Mutating an antibody Fv against a Knr4/Smi1-like domain-containing protein

This site on a Knr4/Smi1-like domain-containing protein posed a problem of mixed chemistry. Aspartates and glutamates, which are costly to pull out of water, lay beside hydrophobic residues, which favor burial. A binder had to accommodate both.

Target sequence: MVDNNTWSTEYSPVDIRAVRLVEKKWGIEFPSEYINFIQKYHGAEPVQRTLIVNGKKVMFSSFLTFIAFDDLDILDVYNEQKNSLPLNHFPFAIDEEGNLFCFNFSNLPYPNIIYVETIRSDSPLGTYIAEDFTEFFQQFI

Starting Fv: VH: QVQLVQSGAEVKKPGASVKVSCKAFGYPFSLYYIHWVRQAPGQGLEWVGWIKIYDGETNYAQKFQGRVTMTRDTSISTAYMELSRLRSDDTAVYYCARTKLYTNVLLIWGQGTMVTVSS VL: DIQMTQSPSSVSASVGDRVTIACRASESISNDLNWYQQRPGKAPQLLIYAASTLDSGVPSRFSGSGSGTDFTLTINSLQPEDFATYYCQQGYTSNLTFGGGTKLEIK

This is the structural model for those sequences.
Amino acid sequence: MVDNNTWSTEYSPVDIRAVRLVEKKWGIEFPSEYINFIQKYHGAEPVQRTLIVNGKKVMFSSFLTFIAFDDLDILDVYNEQKNSLPLNHFPFAIDEEGNLFCFNFSNLPYPNIIYVETIRSDSPLGTYIAEDFTEFFQQFI
Amino acid sequence: QVQLVQSGAEVKKPGASVKVSCKAFGYPFSLYYIHWVRQAPGQGLEWVGWIKIYDGETNYAQKFQGRVTMTRDTSISTAYMELSRLRSDDTAVYYCARTKLYTNVLLIWGQGTMVTVSS
Amino acid sequence: DIQMTQSPSSVSASVGDRVTIACRASESISNDLNWYQQRPGKAPQLLIYAASTLDSGVPSRFSGSGSGTDFTLTINSLQPEDFATYYCQQGYTSNLTFGGGTKLEIK
Repeated sequence: MVDNNTWSTEYSPVDIRAVRLVEKKWGIEFPSEYINFIQKYHGAEPVQRTLIVNGKKVMFSSFLTFIAFDDLDILDVYNEQKNSLPLNHFPFAIDEEGNLFCFNFSNLPYPNIIYVETIRSDSPLGTYIAEDFTEFFQQFI
Repeated sequence: QVQLVQSGAEVKKPGASVKVSCKAFGYPFSLYYIHWVRQAPGQGLEWVGWIKIYDGETNYAQKFQGRVTMTRDTSISTAYMELSRLRSDDTAVYYCARTKLYTNVLLIWGQGTMVTVSS
Repeated sequence: DIQMTQSPSSVSASVGDRVTIACRASESISNDLNWYQQRPGKAPQLLIYAASTLDSGVPSRFSGSGSGTDFTLTINSLQPEDFATYYCQQGYTSNLTFGGGTKLEIK
């Protein structure tokens, strides 16, 4: 996986059993590249935070966590925002405004990466970012 | 550790202004709102207002409109509340509090700053 | 602004007692009602959010119920550390409001 960024985290490596419980609850399988990344970089933040989405700068904050009662727990974030997300979109990371980066499992055979503006609740809005998790890392500038 | 650390106690005369700081640690500062809540001695909690850290948008209780200004400096992860034209009934402990994400739930509280306005 | 009315303003009770505290909103706030505990000289601490969800680490003797306009906080089998002041707060609107508080004193 080619990565032009430096990632840091204060979290221990993710508990794989927690990841499998989320997969079962949501009826999905996370990409293996994502699982491999979060085993080292659980809840990580990047040094280079900027992405360009529809010609606008978006400031990445961090990956979501798999820790019950953590503010950025992936289940809690999903439950608070699920009515603002398109069908089969599941968040994995958040920007500094609270908008979500999602795996889109309506894309077959593998999920692609969609950015969803959750603060706009008048309709689901999704913007294509990358064809897979590996390409996602190439979007940081 | 996630925490909010406030500036020290202040003693002011009527008519002066006070600016209280609230430094955030251990979380993505821009992602959350900071609320300010005060408590006069022996009294209940009174909401003063909030600031959206990301863009600096503010919302103040009507009682404080025209006297309060909330700001932030994201480069040092610090929020500020300034209250002007102080009077004796502004004597209170002033708290900053951070929300639970996406909610108006006040999860993380600063230790409080005592502001005393002596007539 | 939504008015929040707590009752009683104070209550005397003994260790082991069951206590209930009421909070009423002037209009419906759905389940956006939070409860805080404040011990003397300390900042408030979150106990319950969304009317009935206990915050992390809060003992199970605390419980919350209600929706709409009428809410209750219940403390089962009071402990010495529970003697404090309790506040409700609505989070339904962007202008937050607190109840007047209920002081729980040892009898």

All structures and outcomes here were computed, and none was tested by experiment. Residues are numbered sequentially along each chain rather than by an antibody scheme.

The starting Fv met the target through all three heavy-chain CDR loops, while light-chain S56 rested on target F69. Each step mutated the parent sequence, meaning the best design so far, and was compared with it.

Step 1. Heavy-chain R98Y greatly reduced predicted binding. The CDR-H3 arginine had formed a salt bridge with target D71, which neutral tyrosine could not reproduce. The variant could not be placed confidently on the target, suggesting that this charge pair helped anchor the Fv.

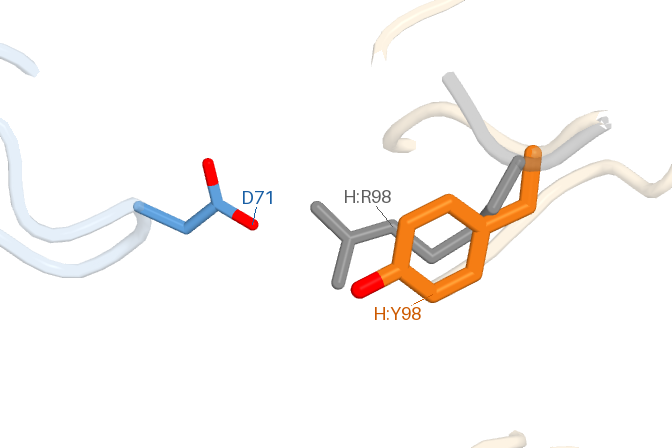
Heavy-chain R98Y is overlaid on the parent pose, with the old side chain gray, the new one orange and target D71 blue. Each close-up shows one of several predicted models, with close polar atoms joined by dashes; the discussion ignores those that don't recur across predictions.

Step 2. Heavy-chain L101I+T103H was far inferior by the score. In CDR-H3, L101 had only grazed target D71, L72, V77 and I94, and heavy-chain T103 had brushed target E80. No reliable binding orientation remained, a result that such light contacts did not explain and that could not be assigned to either mutation.

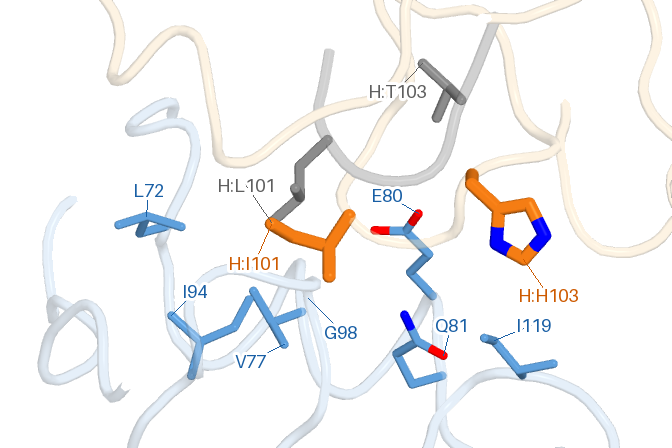
Heavy-chain L101I+T103H is shown with target residues including L72, V77, E80 and I94.

Step 3. With heavy-chain K52P, the Fv was expected to be a much weaker binder. The CDR-H2 lysine had made a salt bridge with target E97, and the variant's placement was uncertain. Proline removes the charge and restricts the backbone, so either effect might have contributed.

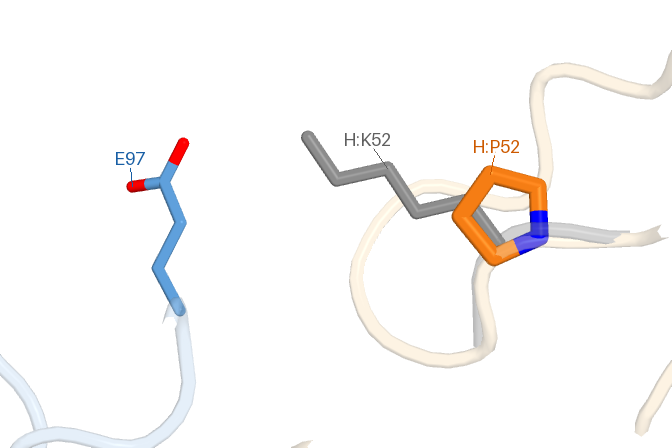
Heavy-chain K52P is overlaid on the parent pose beside target E97.

Step 4. Predicted binding fell sharply with heavy-chain R98K+Y102S. The lysine kept the salt bridge to target D71. The CDR-H3 tyrosine had packed against target E80, Q81 and G98 and hydrogen-bonded to the G98 backbone, whereas serine packed and hydrogen-bonded only at E80. The Fv shifted, bringing heavy-chain K100 and L101 against the target's helical residues. Losing the ring was a plausible cause, although neither mutation was tested alone.

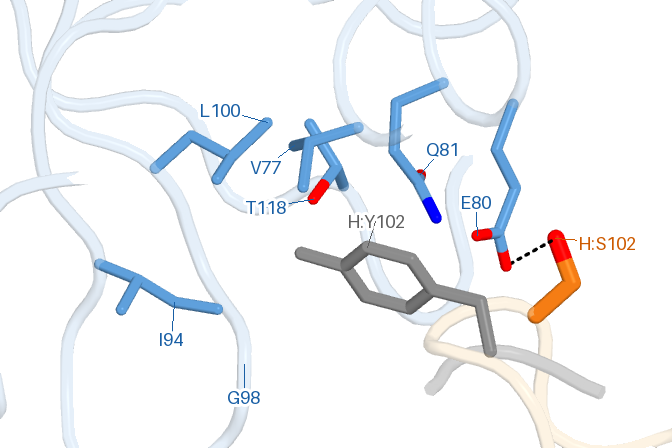
Heavy-chain Y102S appears among target residues including V77, E80, Q81 and G98.

Step 5. Heavy-chain P28K+Y102F improved predicted binding and became the parent sequence. In CDR-H1, proline had scarcely reached target E45 and S61, but lysine formed a salt bridge with E45 and lay against target L72. Phenylalanine gave up the tyrosine's hydrogen bond, kept its packing and added target V77, I94 and I119. Elsewhere, heavy-chain K100 gained a salt bridge to target D76, and heavy-chain S30 loosened from target E96. The added charge, the better hydrophobic fit or both could have supplied the gain.

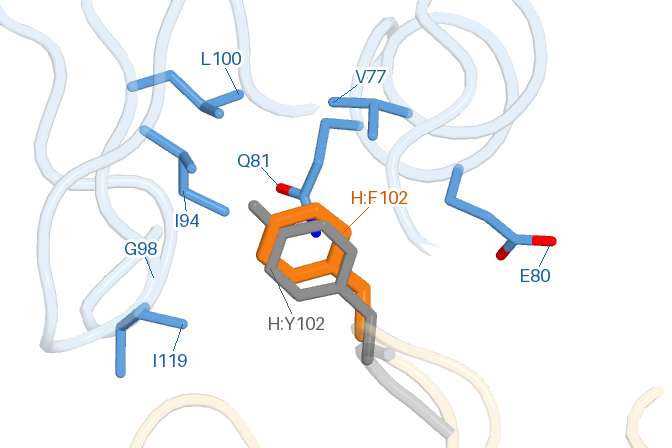
Heavy-chain Y102F is shown with target residues including V77, I94, G98 and I119.

Step 6. Heavy-chain T103Y left the Fv far inferior by the score. Threonine in the new parent packed against target E80, and so did tyrosine. However, heavy-chain K100 switched its salt bridge from target D76 to E80, and heavy-chain L101 replaced heavy-chain L31 against target I94. The bulky ring appeared to unsettle the surrounding contacts.

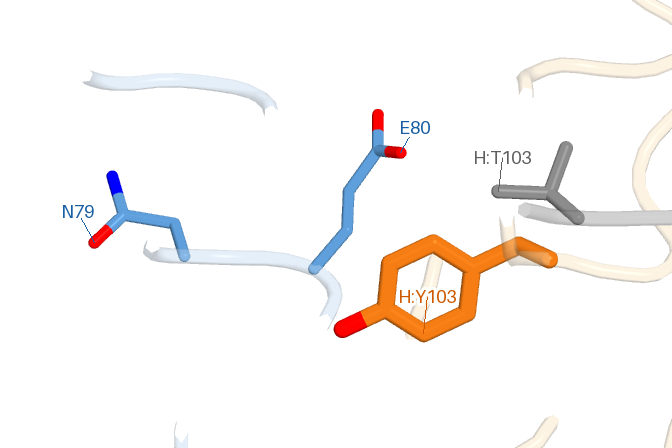
Heavy-chain T103Y is drawn beside target N79 and E80.

Step 7. Heavy-chain K28P + light-chain D55K reduced predicted binding. Restoring proline removed the salt bridge to target E45, and the bridge from heavy-chain K100 to target D76 also disappeared. Light-chain position 55 made no lasting target contact with either side chain. This pointed to a useful role for heavy-chain K28, without excluding an indirect light-chain effect.

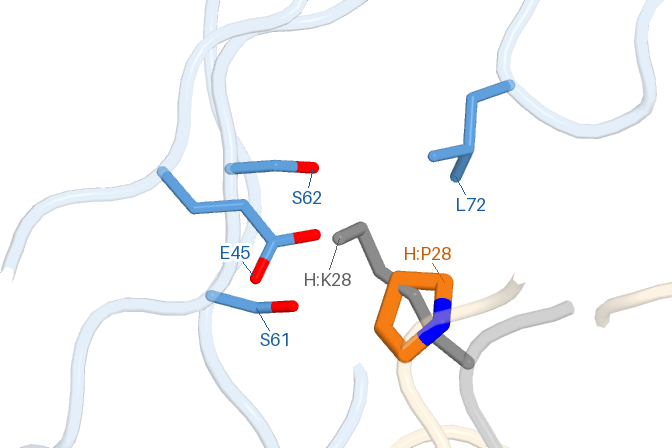
Heavy-chain K28P is shown near target E45, S61, S62 and L72.

Step 8. The heavy-chain K52H+L101T variant was expected to be a far weaker binder. The lysine had paired with target E97, while the leucine had lightly touched several target residues, including V77 and I94. No dependable pose emerged afterward. Histidine is shorter than lysine and mostly neutral, so a lost salt bridge would fit both this result and step 3, though threonine might also have mattered.

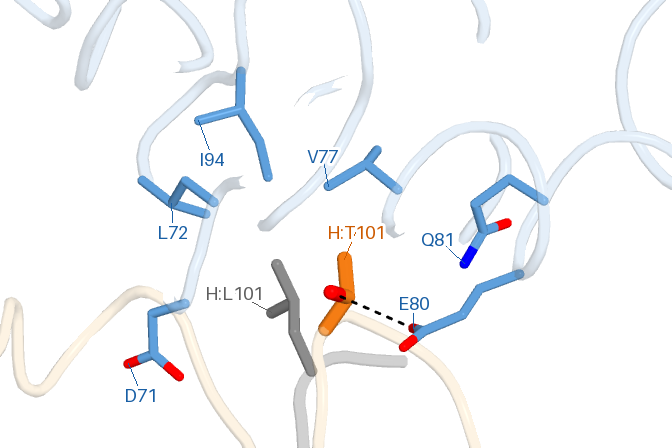
Heavy-chain L101T appears with target residues including D71, L72, V77 and I94.

Step 9. Heavy-chain L31Y+F102W cut predicted binding severely. The CDR-H1 leucine had rested on target I94 and E96, and the phenylalanine had covered the hydrophobic patch that includes I94. The modelled complex became uncertain, perhaps because larger side chains crowded this shared surface.

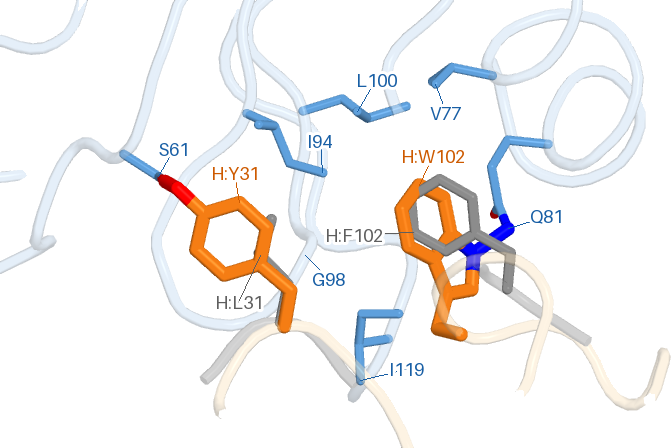
Heavy-chain L31Y+F102W is drawn with target residues including S61, V77, I94 and I119.

Step 10. By the score, heavy-chain K100H+F102H was greatly inferior. It replaced both the salt-bridge partner of target D76 and the nonpolar ring against target V77, I94 and I119. The variant had no trustworthy pose. Histidine was probably too weakly charged for the first role, too polar for the second, or both.

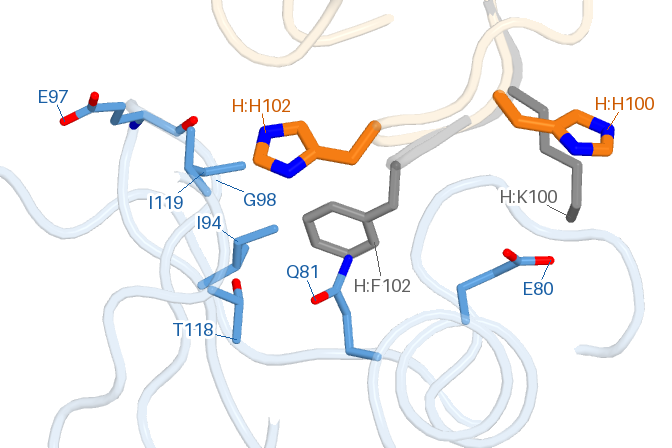
Heavy-chain K100H+F102H is overlaid on the parent pose near target E80, Q81, I94 and I119.

Step 11. Heavy-chain L31H strongly reduced predicted binding. Without the leucine that had lain against target I94 and E96, the Fv could not be positioned reliably. Together with step 9, this suggested that the position suited an aliphatic side chain better than a ring bearing polar atoms.

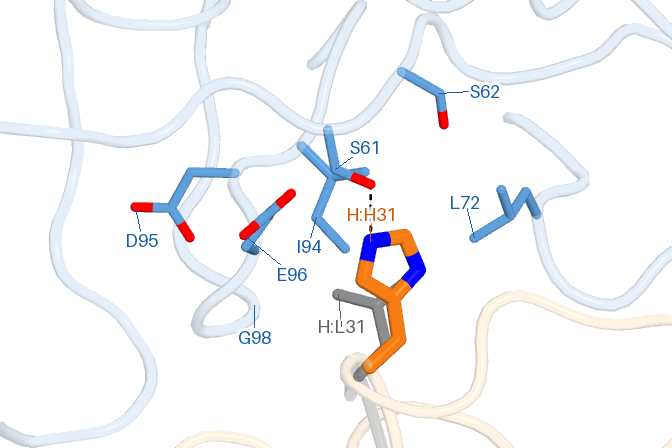
Heavy-chain L31H is shown among target residues including L72, I94, D95 and E96.

Step 12. Heavy-chain Y54S was expected to give a much weaker binder. The CDR-H2 tyrosine had packed across target E96 and E97, which the small serine hardly reached. The salt bridge between heavy-chain K52 and target E97 vanished too, so the ring may have supported that pairing as well as covering surface.

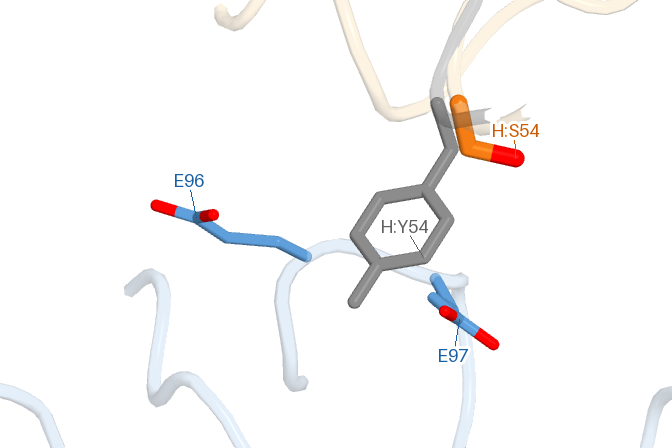
Heavy-chain Y54S appears beside target E96 and E97.

Step 13. Heavy-chain Y54N+T103S was inferior by the score. Asparagine retained the tyrosine's packing against target E96 and hydrogen-bonded to E97, and the heavy-chain K52 salt bridge survived, possibly explaining a smaller loss than in step 12. Serine, however, lost the threonine's contact with target E80. Nearby, heavy-chain K100 released target D76, and heavy-chain F102 left target G98.

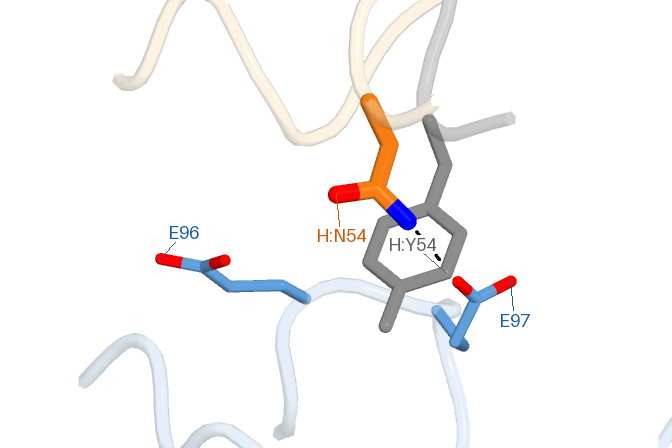
Heavy-chain Y54N is drawn with target E96 and E97.

Step 14. Predicted binding was essentially unchanged by heavy-chain S30E+Y32H, and the parent sequence stayed. In CDR-H1, glutamate only skimmed target E96, as serine had, which may be why the like charge was tolerated. Histidine touched target D71 more lightly than the tyrosine that had packed there.

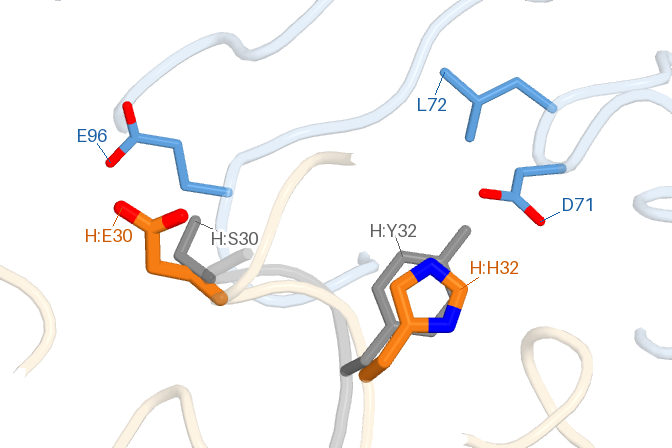
Heavy-chain S30E+Y32H is shown near target D71, L72 and E96.

Step 15. Heavy-chain R98S produced a large drop in predicted binding. Serine could not replace the arginine's salt bridge to target D71, and no convincing pose was found. Since a large neutral residue had fared similarly in step 1, the missing charge seemed a likelier cause than size.

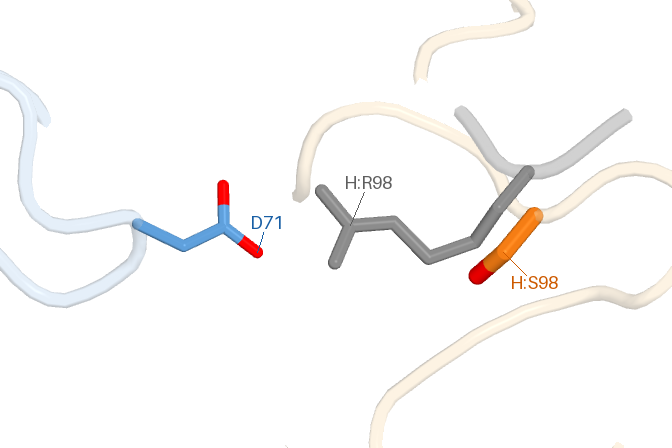
Heavy-chain R98S appears beside target D71.

Step 16. Heavy-chain Y32F was expected to make the Fv a stronger binder, and it was carried into the parent sequence. Both rings packed against target D71, so the contacts did not explain the gain. One possibility was that removing the hydroxyl lowered the cost of shedding water.

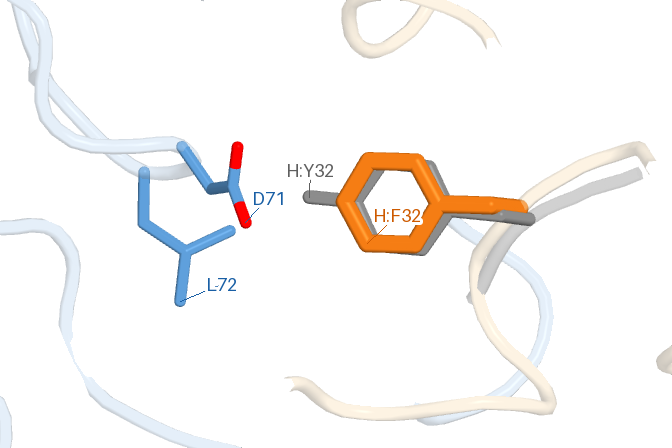
Heavy-chain Y32F is drawn with target D71 and L72.

Step 17. Heavy-chain S30A was about level with the parent sequence by the score and was not kept. Alanine, like serine, made only glancing contact with target E96. As in step 14, this side chain seemed to matter little.

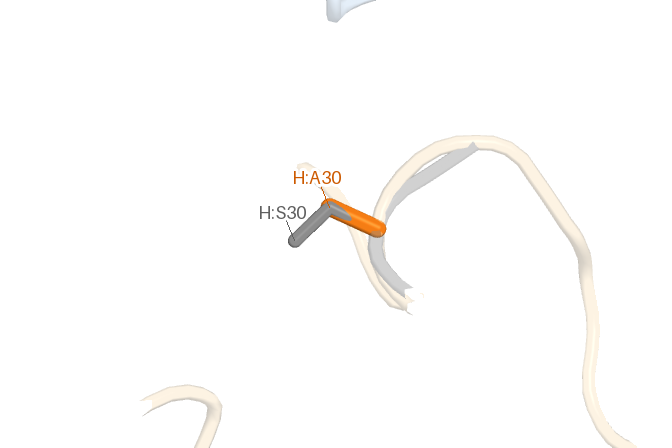
Heavy-chain S30A is shown with no target residue close enough to draw.

The best design overall carried heavy-chain P28K+Y32F+Y102F. Its interface was modelled confidently, and it was expected to be a much stronger binder than the starting Fv.

Final Fv: VH: QVQLVQSGAEVKKPGASVKVSCKAFGYKFSLFYIHWVRQAPGQGLEWVGWIKIYDGETNYAQKFQGRVTMTRDTSISTAYMELSRLRSDDTAVYYCARTKLFTNVLLIWGQGTMVTVSS VL: DIQMTQSPSSVSASVGDRVTIACRASESISNDLNWYQQRPGKAPQLLIYAASTLDSGVPSRFSGSGSGTDFTLTINSLQPEDFATYYCQQGYTSNLTFGGGTKLEIK

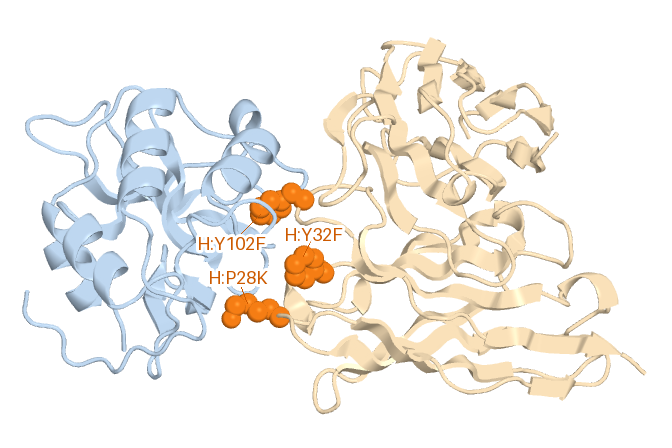
The final complex shows the target in pale blue and the Fv in pale orange, with the mutated side chains as orange spheres.

For this target, the predictions favored positive side chains paired with the acidic residues: heavy-chain K28, K52, R98 and K100 met target E45, E97, D71 and D76, respectively. The evidence was clearest for heavy-chain R98 and K52, which were each mutated alone.

They also favored well-fitted packing. Heavy-chain F102 covered target V77, I94 and I119, while aliphatic heavy-chain L31 lay against target I94 and E96. Among the residues tried, heavy-chain position 32 did best with phenylalanine, 54 with tyrosine and 103 with compact threonine, whereas position 30 was permissive. The heavy-chain mutations to avoid, by these predictions, were those that neutralized a salt-bridge partner, put a polar ring at 31, shrank 54 or added bulk at 103. Replacing L101, or putting serine, histidine or tryptophan at 102, also fared poorly, though these were tested only in pairs.